# Shaping a nanobody against a PBECR2 nuclease fold protein

A tyrosine sits on a strand near the end of our target's chain, in a site that mixes greasy side chains, prolines and charges. The target is a PBECR2 nuclease fold domain-containing protein from Vibrionaceae, and the binder is a nanobody. All structures and binding outcomes here are computed, not measured.

Target sequence: MISEVKGQRNWQDYGLKDLREINQDLHLPFPKELKKAESIEDAIALVAEVFSLLPDDDFVAIDCCIGQLIVQRNNIEHIVEKRNDARERYAPHALATIKNPFEVWEVMYEKEERRYAFIGLFAQKRQMLVIVSIQKDNVLWNFMHTDKKRLNKHRHGQLIYPTAEKQKAANE

Starting nanobody: EVQLVESGGGLVQAGESLRLSCAASGSLSSFYYMGWYRQPPGKQREGVAAINSGGSTLYAESVKGRFAISKANAKNTVYLQMNSLRPEDTAVYYCKVVDGLRAYWGQGTQVTVSS

Folding the sequences together gives this model.
């Protein structure tokens, strides 16, 4: 229920390109979206399977550029509860984004909360936003498929990956 | 600047195996990925497999279980082991490296699978 703090240094302030201008060669070519699950229970199971969260386990740890990201079973339901969104279709994209992000931002939220925003670019219509709660020890908080215009709005705060140094070299 | 050298393509019979290799010269950061793409005759280039600096792999569904991507520690070299080849695997295969906001491509190597 908390929102991102407005006015944080954003991608334009860093001299970065609009995502709609990013070379297609920097997009991941797979995975493809899955079919919509028939029930919320099936959606939860599908997401857990994609993240290799075993039925008897409460969590699984995933190595990535921030260290370990934790996927907790009890957090999956709220990600997939809006059945019209059918976010489970994009669970493979969330995993791919965690492992091969285009960018990672540390974003300030209301009440001084901080989260990572992982930006995933794919060679398809929908792109990926993955949100990680820092205060809860790097727990996967949410993921959502979205378009590049909306995704740009999440590119603010502190750029964690790639570092500003590498961003400048890439634009030279 | 990264330069890529590919090798290992050729003509084989269906059911046989090939191993492609791609050596990256130059400096790579601690977080990058390397992968293989292919362009079948008359079709657009498509992704085949990728491996990140930490060893995690991704595959196109059409090659899962038949192809294996791997990397050699310390040599910045990626391999694609292609088993149980089929005529539809016929394509020019390209190595790709993405490091930060830069993408580098190899020259391509032809793989032809005859029935």
């Amino acid at each position: 229920m908390i929102s991102e703090v407005k006015g944080q240094r954003n991608w334009q302030d860093y001299g970065l390109k609009d995502l709609r201008e990013i070379n297609q060669d920097l997009h991941l070519p797979f995975p493809k979206e899955l079919k919509k699950a028939e029930s919320i229970e099936d959606a939860i199971a599908l997401v857990a399977e994609v993240f290799s969260l075993l039925p008897d386990d409460d969590f699984v740890a995933i190595d990535c550029c921030i260290g370990q990201l934790i996927v907790q079973r009890n957090n999956i339901e709220h990600i997939v509860e809006k059945r019209n969104d059918a976010r489970e279709r994009y669970a493979p994209h969330a995993l791919a984004t965690i492992k091969n992000p285009f960018e990672v931002w540390e974003v300030m939220y209301e009440k001084e909360e901080r989260r990572y925003a992982f930006i995933g670019l794919f060679a398809q219509k929908r792109q990926m936003l993955v949100i990680v709660s820092i205060q809860k020890d790097n727990v996967l908080w949410n993921f959502m498929h979205t378009d590049k215009k909306r995704l740009n709005k999440h590119r603010h705060g502190q750029l964690i990956y790639p570092t500003a140094e590498k961003q400048k070299a890439a634009n030279e | 600047e990264v330069q890529l050298v590919e090798s290992g393509g050729g003509l084989v019979q269906a059911g046989e195996s090939l191993r492609l290799s791609c050596a990256a010269s130059g400096s790579l950061s601690s977080f990058y990925y390397m992968g293989w793409y292919r362009q079948p005759p008359g079709k657009q280039r498509e992704g085949v497999a990728a491996i990140n600096s930490g060893g995690s792999t991704l595959y196109a569904e059409s090659v899962k279980g038949r192809f294996a991507i791997s990397k050699a520690n310390a040599k910045n070299t990626v391999y694609l082991q292609m088993n149980s080849l089929r005529p539809e695997d016929t394509a020019v295969y390209y190595c790709k490296v993405v490091d930060g906001l830069r993408a580098y491509w190899g020259q391509g190597t032809q793989v032809t699978v005859s029935s």

Numbering is sequential along each chain and follows no antibody scheme. Each step modifies the working design, the best so far, and is compared with it.

Is Asn52Ile, in the binder's CDR2, a gain, a loss or neutral for predicted binding? A loss. Asn52 hydrogen-bonds to the backbone of target Lys99, which an isoleucine side chain cannot do. The variant finds no reliable pose, so that explanation is tentative.

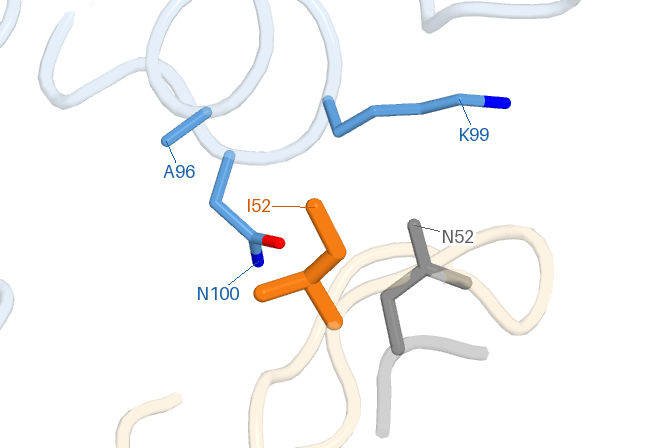
Asn52Ile near target Ala96, Lys99 and Asn100, with the old side chain gray, the new one orange and target residues blue. Throughout, dashed lines are the polar contacts of just the one model drawn; the description keeps to bonds found in a majority of the models.

Is predicted binding preserved with Tyr33Trp, in CDR1? Preserved and improved. Both rings rest against target Leu28 and Asn100, but the larger indole may cover them better. Binder Asn52 also gains a hydrogen bond to target Asn100. Trp33 joins the working design.

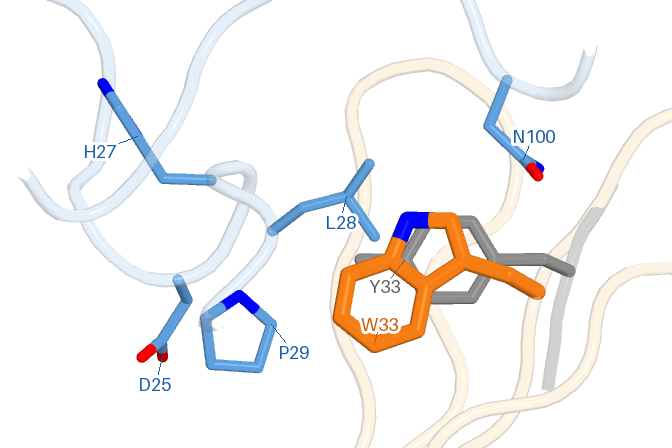
Tyr33Trp beside target Leu28, Pro29 and Asn100.

With Trp33 in place, does Asn52Ile give better predicted affinity? Yes, far better, and it is kept. Position 52 trades its hydrogen bond to target Asn100 for nonpolar contact with Ala96 and Lys99. Binder Ser53 now meets target Lys99 and Asn100, while binder Trp33 reaches target His27. The same substitution hurts alongside Tyr33, so its value depends on position 33.

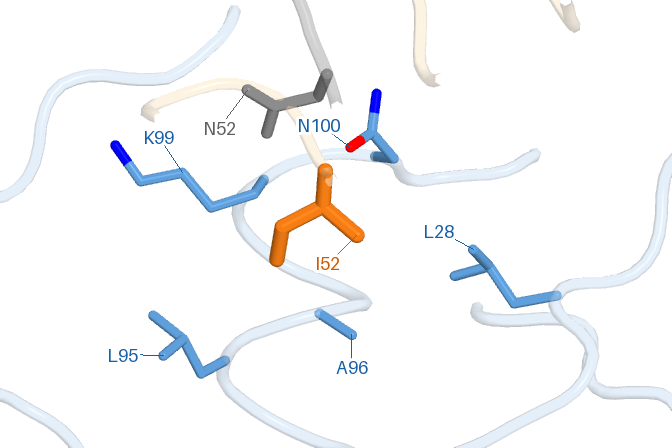
Asn52Ile among target Leu28, Ala96, Lys99 and Asn100.

Is modelled binding stronger or weaker with Ser30Asp, in CDR1? Much weaker. Neither residue holds a steady target contact, but the pose shifts. Binder Phe31 leaves target Cys64 and Cys65, and binder Trp33 leaves target His27. The cost may come from adding a charge that finds no partner.

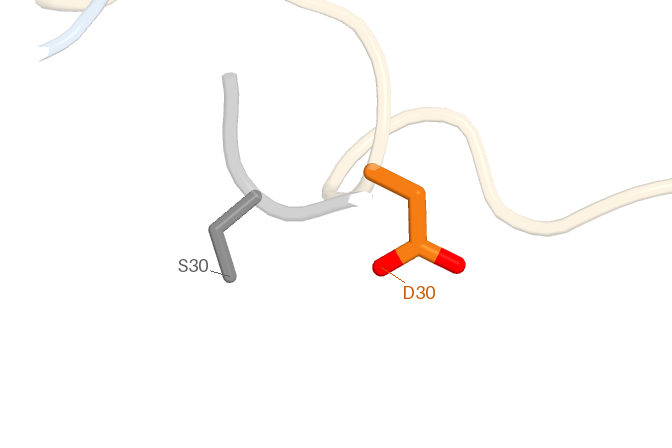
Ser30Asp, with the old binder overlaid on the new pose and no target residue close enough to draw.

Do Ser30Asp, Tyr32Arg and Ala50Val together make a gain, a loss or no difference? A predicted gain, and all three are carried forward. This time Asp30 forms a salt bridge with target Lys166 and a hydrogen bond to Tyr161. Where binder Tyr32 only grazes target Asn100, Arg32 lies against target Tyr161 and hydrogen-bonds to it and to the backbone of Pro101 and Phe102. In CDR2, Val50 presses on target Pro29 and Phe30, which alanine scarcely reaches. Arginine may help position the aspartate, but this step cannot divide the credit.

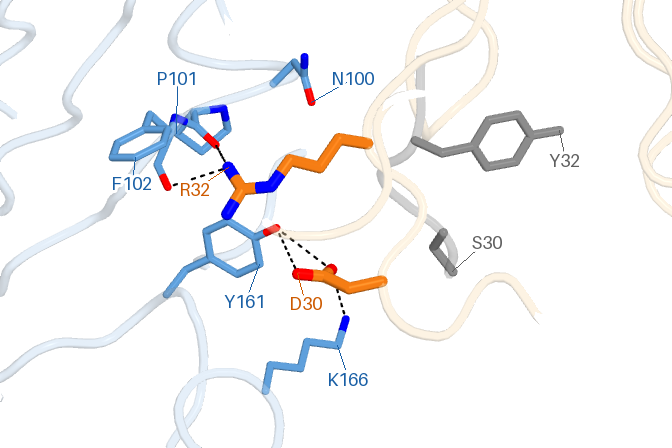
Tyr32Arg and Ser30Asp with target Pro101, Phe102, Tyr161 and Lys166.

Does predicted binding hold up with Asp30Thr? No, it is reduced. Uncharged threonine keeps neither the salt bridge to target Lys166 nor the hydrogen bond to Tyr161, and the binder's CDR3 loses contact with target Leu26 and Phe102. In this setting, the carboxylate appears to earn its place.

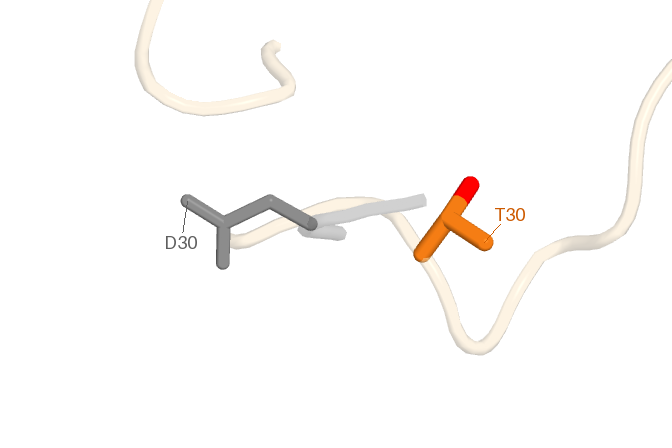
Asp30Thr, with the old binder overlaid on the new pose and no target residue near enough to show.

Does Trp33Val improve on the working design's predicted affinity? No, it is far poorer. Tryptophan spans target Leu28 and Pro29, whereas valine reaches only Leu28. Binder Asp30 also loses its links to target Tyr161 and Lys166, suggesting that the big ring helps seat CDR1 as a whole.

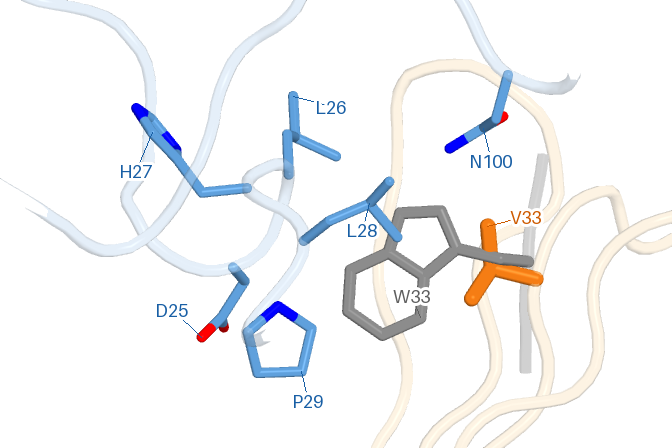
Trp33Val beside target His27, Leu28, Pro29 and Asn100.

Which word fits predicted binding after Arg32Gly, stronger or weaker? Weaker. Glycine merely brushes target Asn100, giving up arginine's hydrogen bonds to target Pro101, Phe102 and Tyr161. Binder Asp30 loses its partners too, and new contacts from binder Trp33 to target His27 and Asn100 apparently cannot compensate.

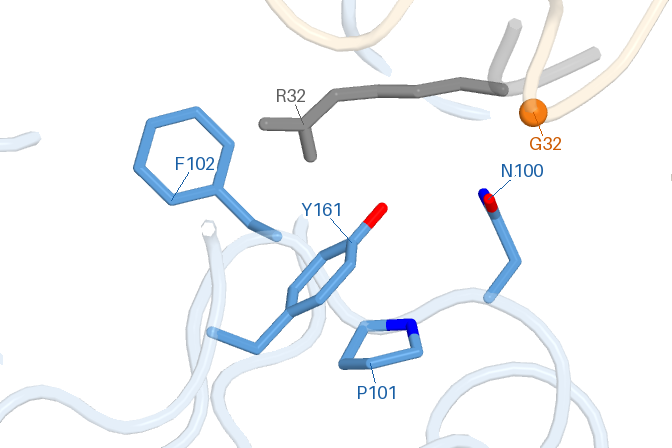
Arg32Gly with target Asn100, Pro101, Phe102 and Tyr161.

Should Leu58Arg, Tyr59Trp and Arg102Lys, made together, count as gain, loss or neutral? A predicted loss. In CDR2, Arg58 keeps leucine's contact with target Phe30 and adds Ala96, while either ring at binder position 59 only skims Phe30. In CDR3, Lys102 lacks arginine's hydrogen bond to the backbone of target Glu172. Binder Val50, Ser56 and Val98 lose contacts as well, and no single substitution can be blamed.

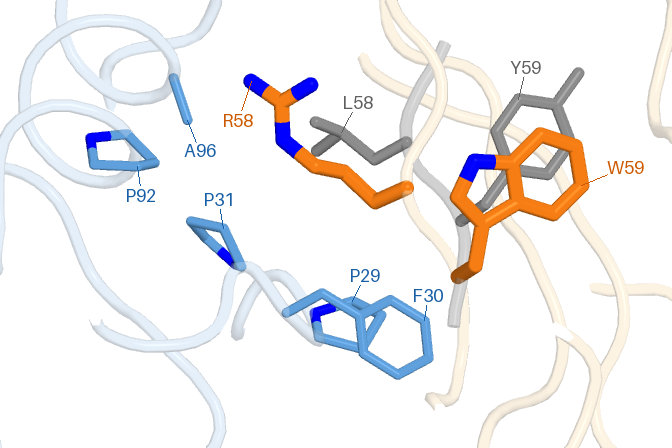
Leu58Arg and Tyr59Trp near target Phe30, Pro31 and Ala96.

Is modelled binding preserved with Leu101Trp, in CDR3? No, it drops. Both side chains sit against target Leu26, Phe102 and Ala170, so the extra bulk finds no new partner. Binder Asp30 loses its hydrogen bond to target Tyr161, though the local contacts do not explain why.

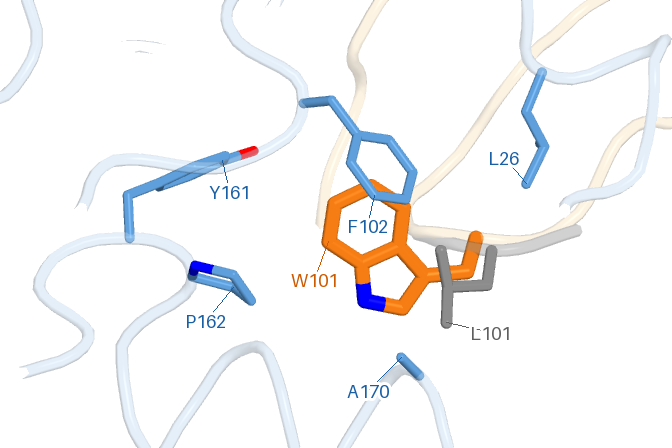
Leu101Trp among target Leu26, Phe102, Tyr161 and Ala170.

Do Arg32Tyr, Trp33Tyr and Val50Ala, which restore the starting residues there, give better predicted affinity? No, much poorer. The tyrosines are well engaged: Tyr32 hydrogen-bonds to the target backbone at Asn100 and Phe102, and Tyr33 does so at His27. But position 32 lets go of target Tyr161, Ala50 gives up valine's packing, and binder Asp30 loses contacts with target Tyr161 and Lys166. New hydrogen bonds need not make up for the interactions they replace.

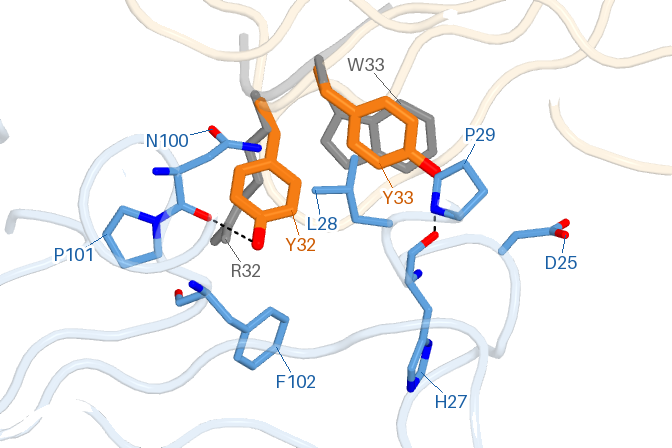
Arg32Tyr and Trp33Tyr with target His27, Leu28, Pro29, Asn100 and Phe102.

Does Arg32Asn leave computed binding stronger or weaker? Weaker. Asparagine still hydrogen-bonds to target Tyr161 but misses the backbone of Pro101 and Phe102, and binder Asp30 again comes away from its partners. Arginine's length and charge probably both help tie this patch together.

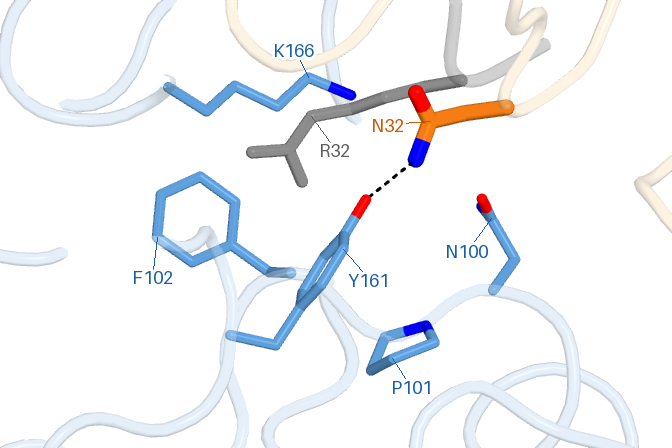
Arg32Asn near target Pro101, Phe102, Tyr161 and Lys166.

How does Trp33Ser rate: gain, loss or neutral? A loss in predicted binding. Serine makes no lasting contact where the indole covers target Leu28 and Pro29, and binder Lys96 loses its salt bridge to target Asp25. Serine costs less than the larger valine, however, so size is not the whole explanation.

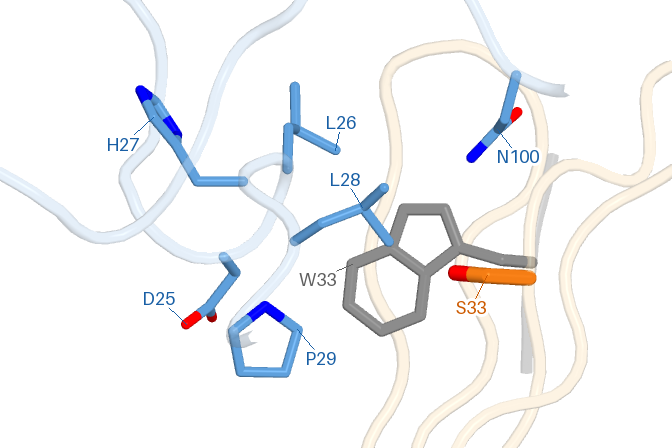
Trp33Ser beside target Asp25, Leu28 and Pro29.

Is predicted binding maintained with Tyr59Phe? Yes, it is essentially preserved. Either ring makes only glancing contact with target Phe30, so the hydroxyl seems to matter little. The working design keeps its tyrosine.

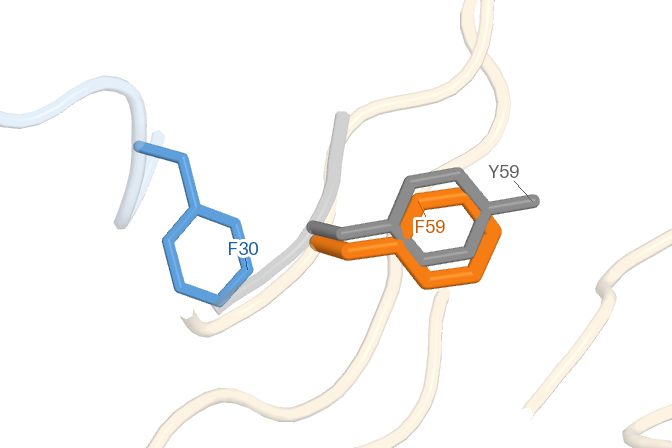
Tyr59Phe next to target Phe30.

Does Ala103Gly, in CDR3, bring better predicted affinity? No, far poorer. Alanine nestles against target Asp25, which glycine hardly meets, and binder Asp30 loses its hold on target Tyr161 and Lys166. Removing one methyl group may both leave a gap and loosen the loop, with effects across the interface.

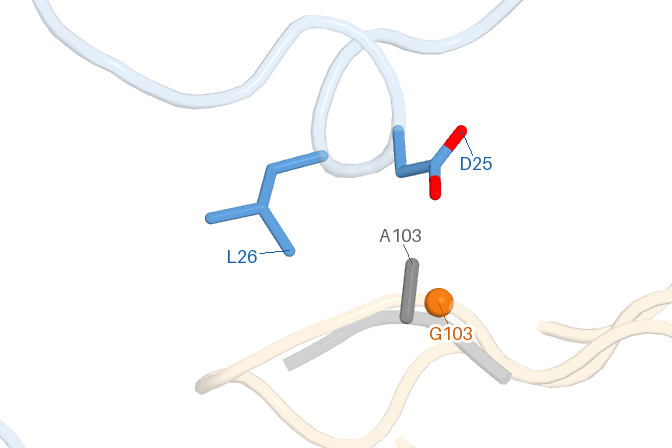
Ala103Gly beside target Asp25 and Leu26.

The best design overall carries Ser30Asp, Tyr32Arg, Tyr33Trp, Ala50Val and Asn52Ile. It is predicted to bind far better than the starting nanobody, with a confidently modelled interface.

Final nanobody: EVQLVESGGGLVQAGESLRLSCAASGSLSDFRWMGWYRQPPGKQREGVAVIISGGSTLYAESVKGRFAISKANAKNTVYLQMNSLRPEDTAVYYCKVVDGLRAYWGQGTQVTVSS

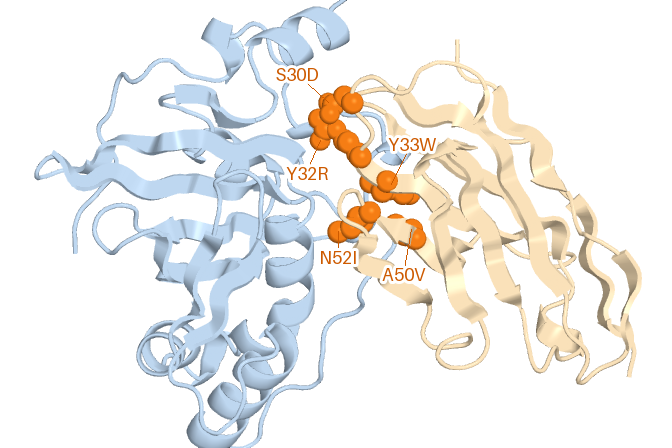
The final complex, with the target pale blue, the binder pale orange and side chains that differ from the start as orange spheres.

So what does this target want? Around its Tyr161 and Lys166, the predictions favor a charged pair on the binder: Arg32 to reach the tyrosine and nearby backbone, and Asp30 to pair with the lysine. Over the target's Leu28, Pro29 and Phe30, they favor nonpolar cover from binder Trp33, alongside Val50 and Leu58. Given Trp33, they also favor binder Ile52 against target Lys99 and Asn100.

In the binder's CDR3, Leu101 suits the patch formed by target Leu26, Phe102 and Ala170, while binder Lys96, Ala103 and framework Trp105 surround target Asp25. The predictions argue against small residues at binder positions 32 and 33, tryptophan at 101, glycine at 103, and adding Asp30 or Ile52 without the substitutions that appear to support them.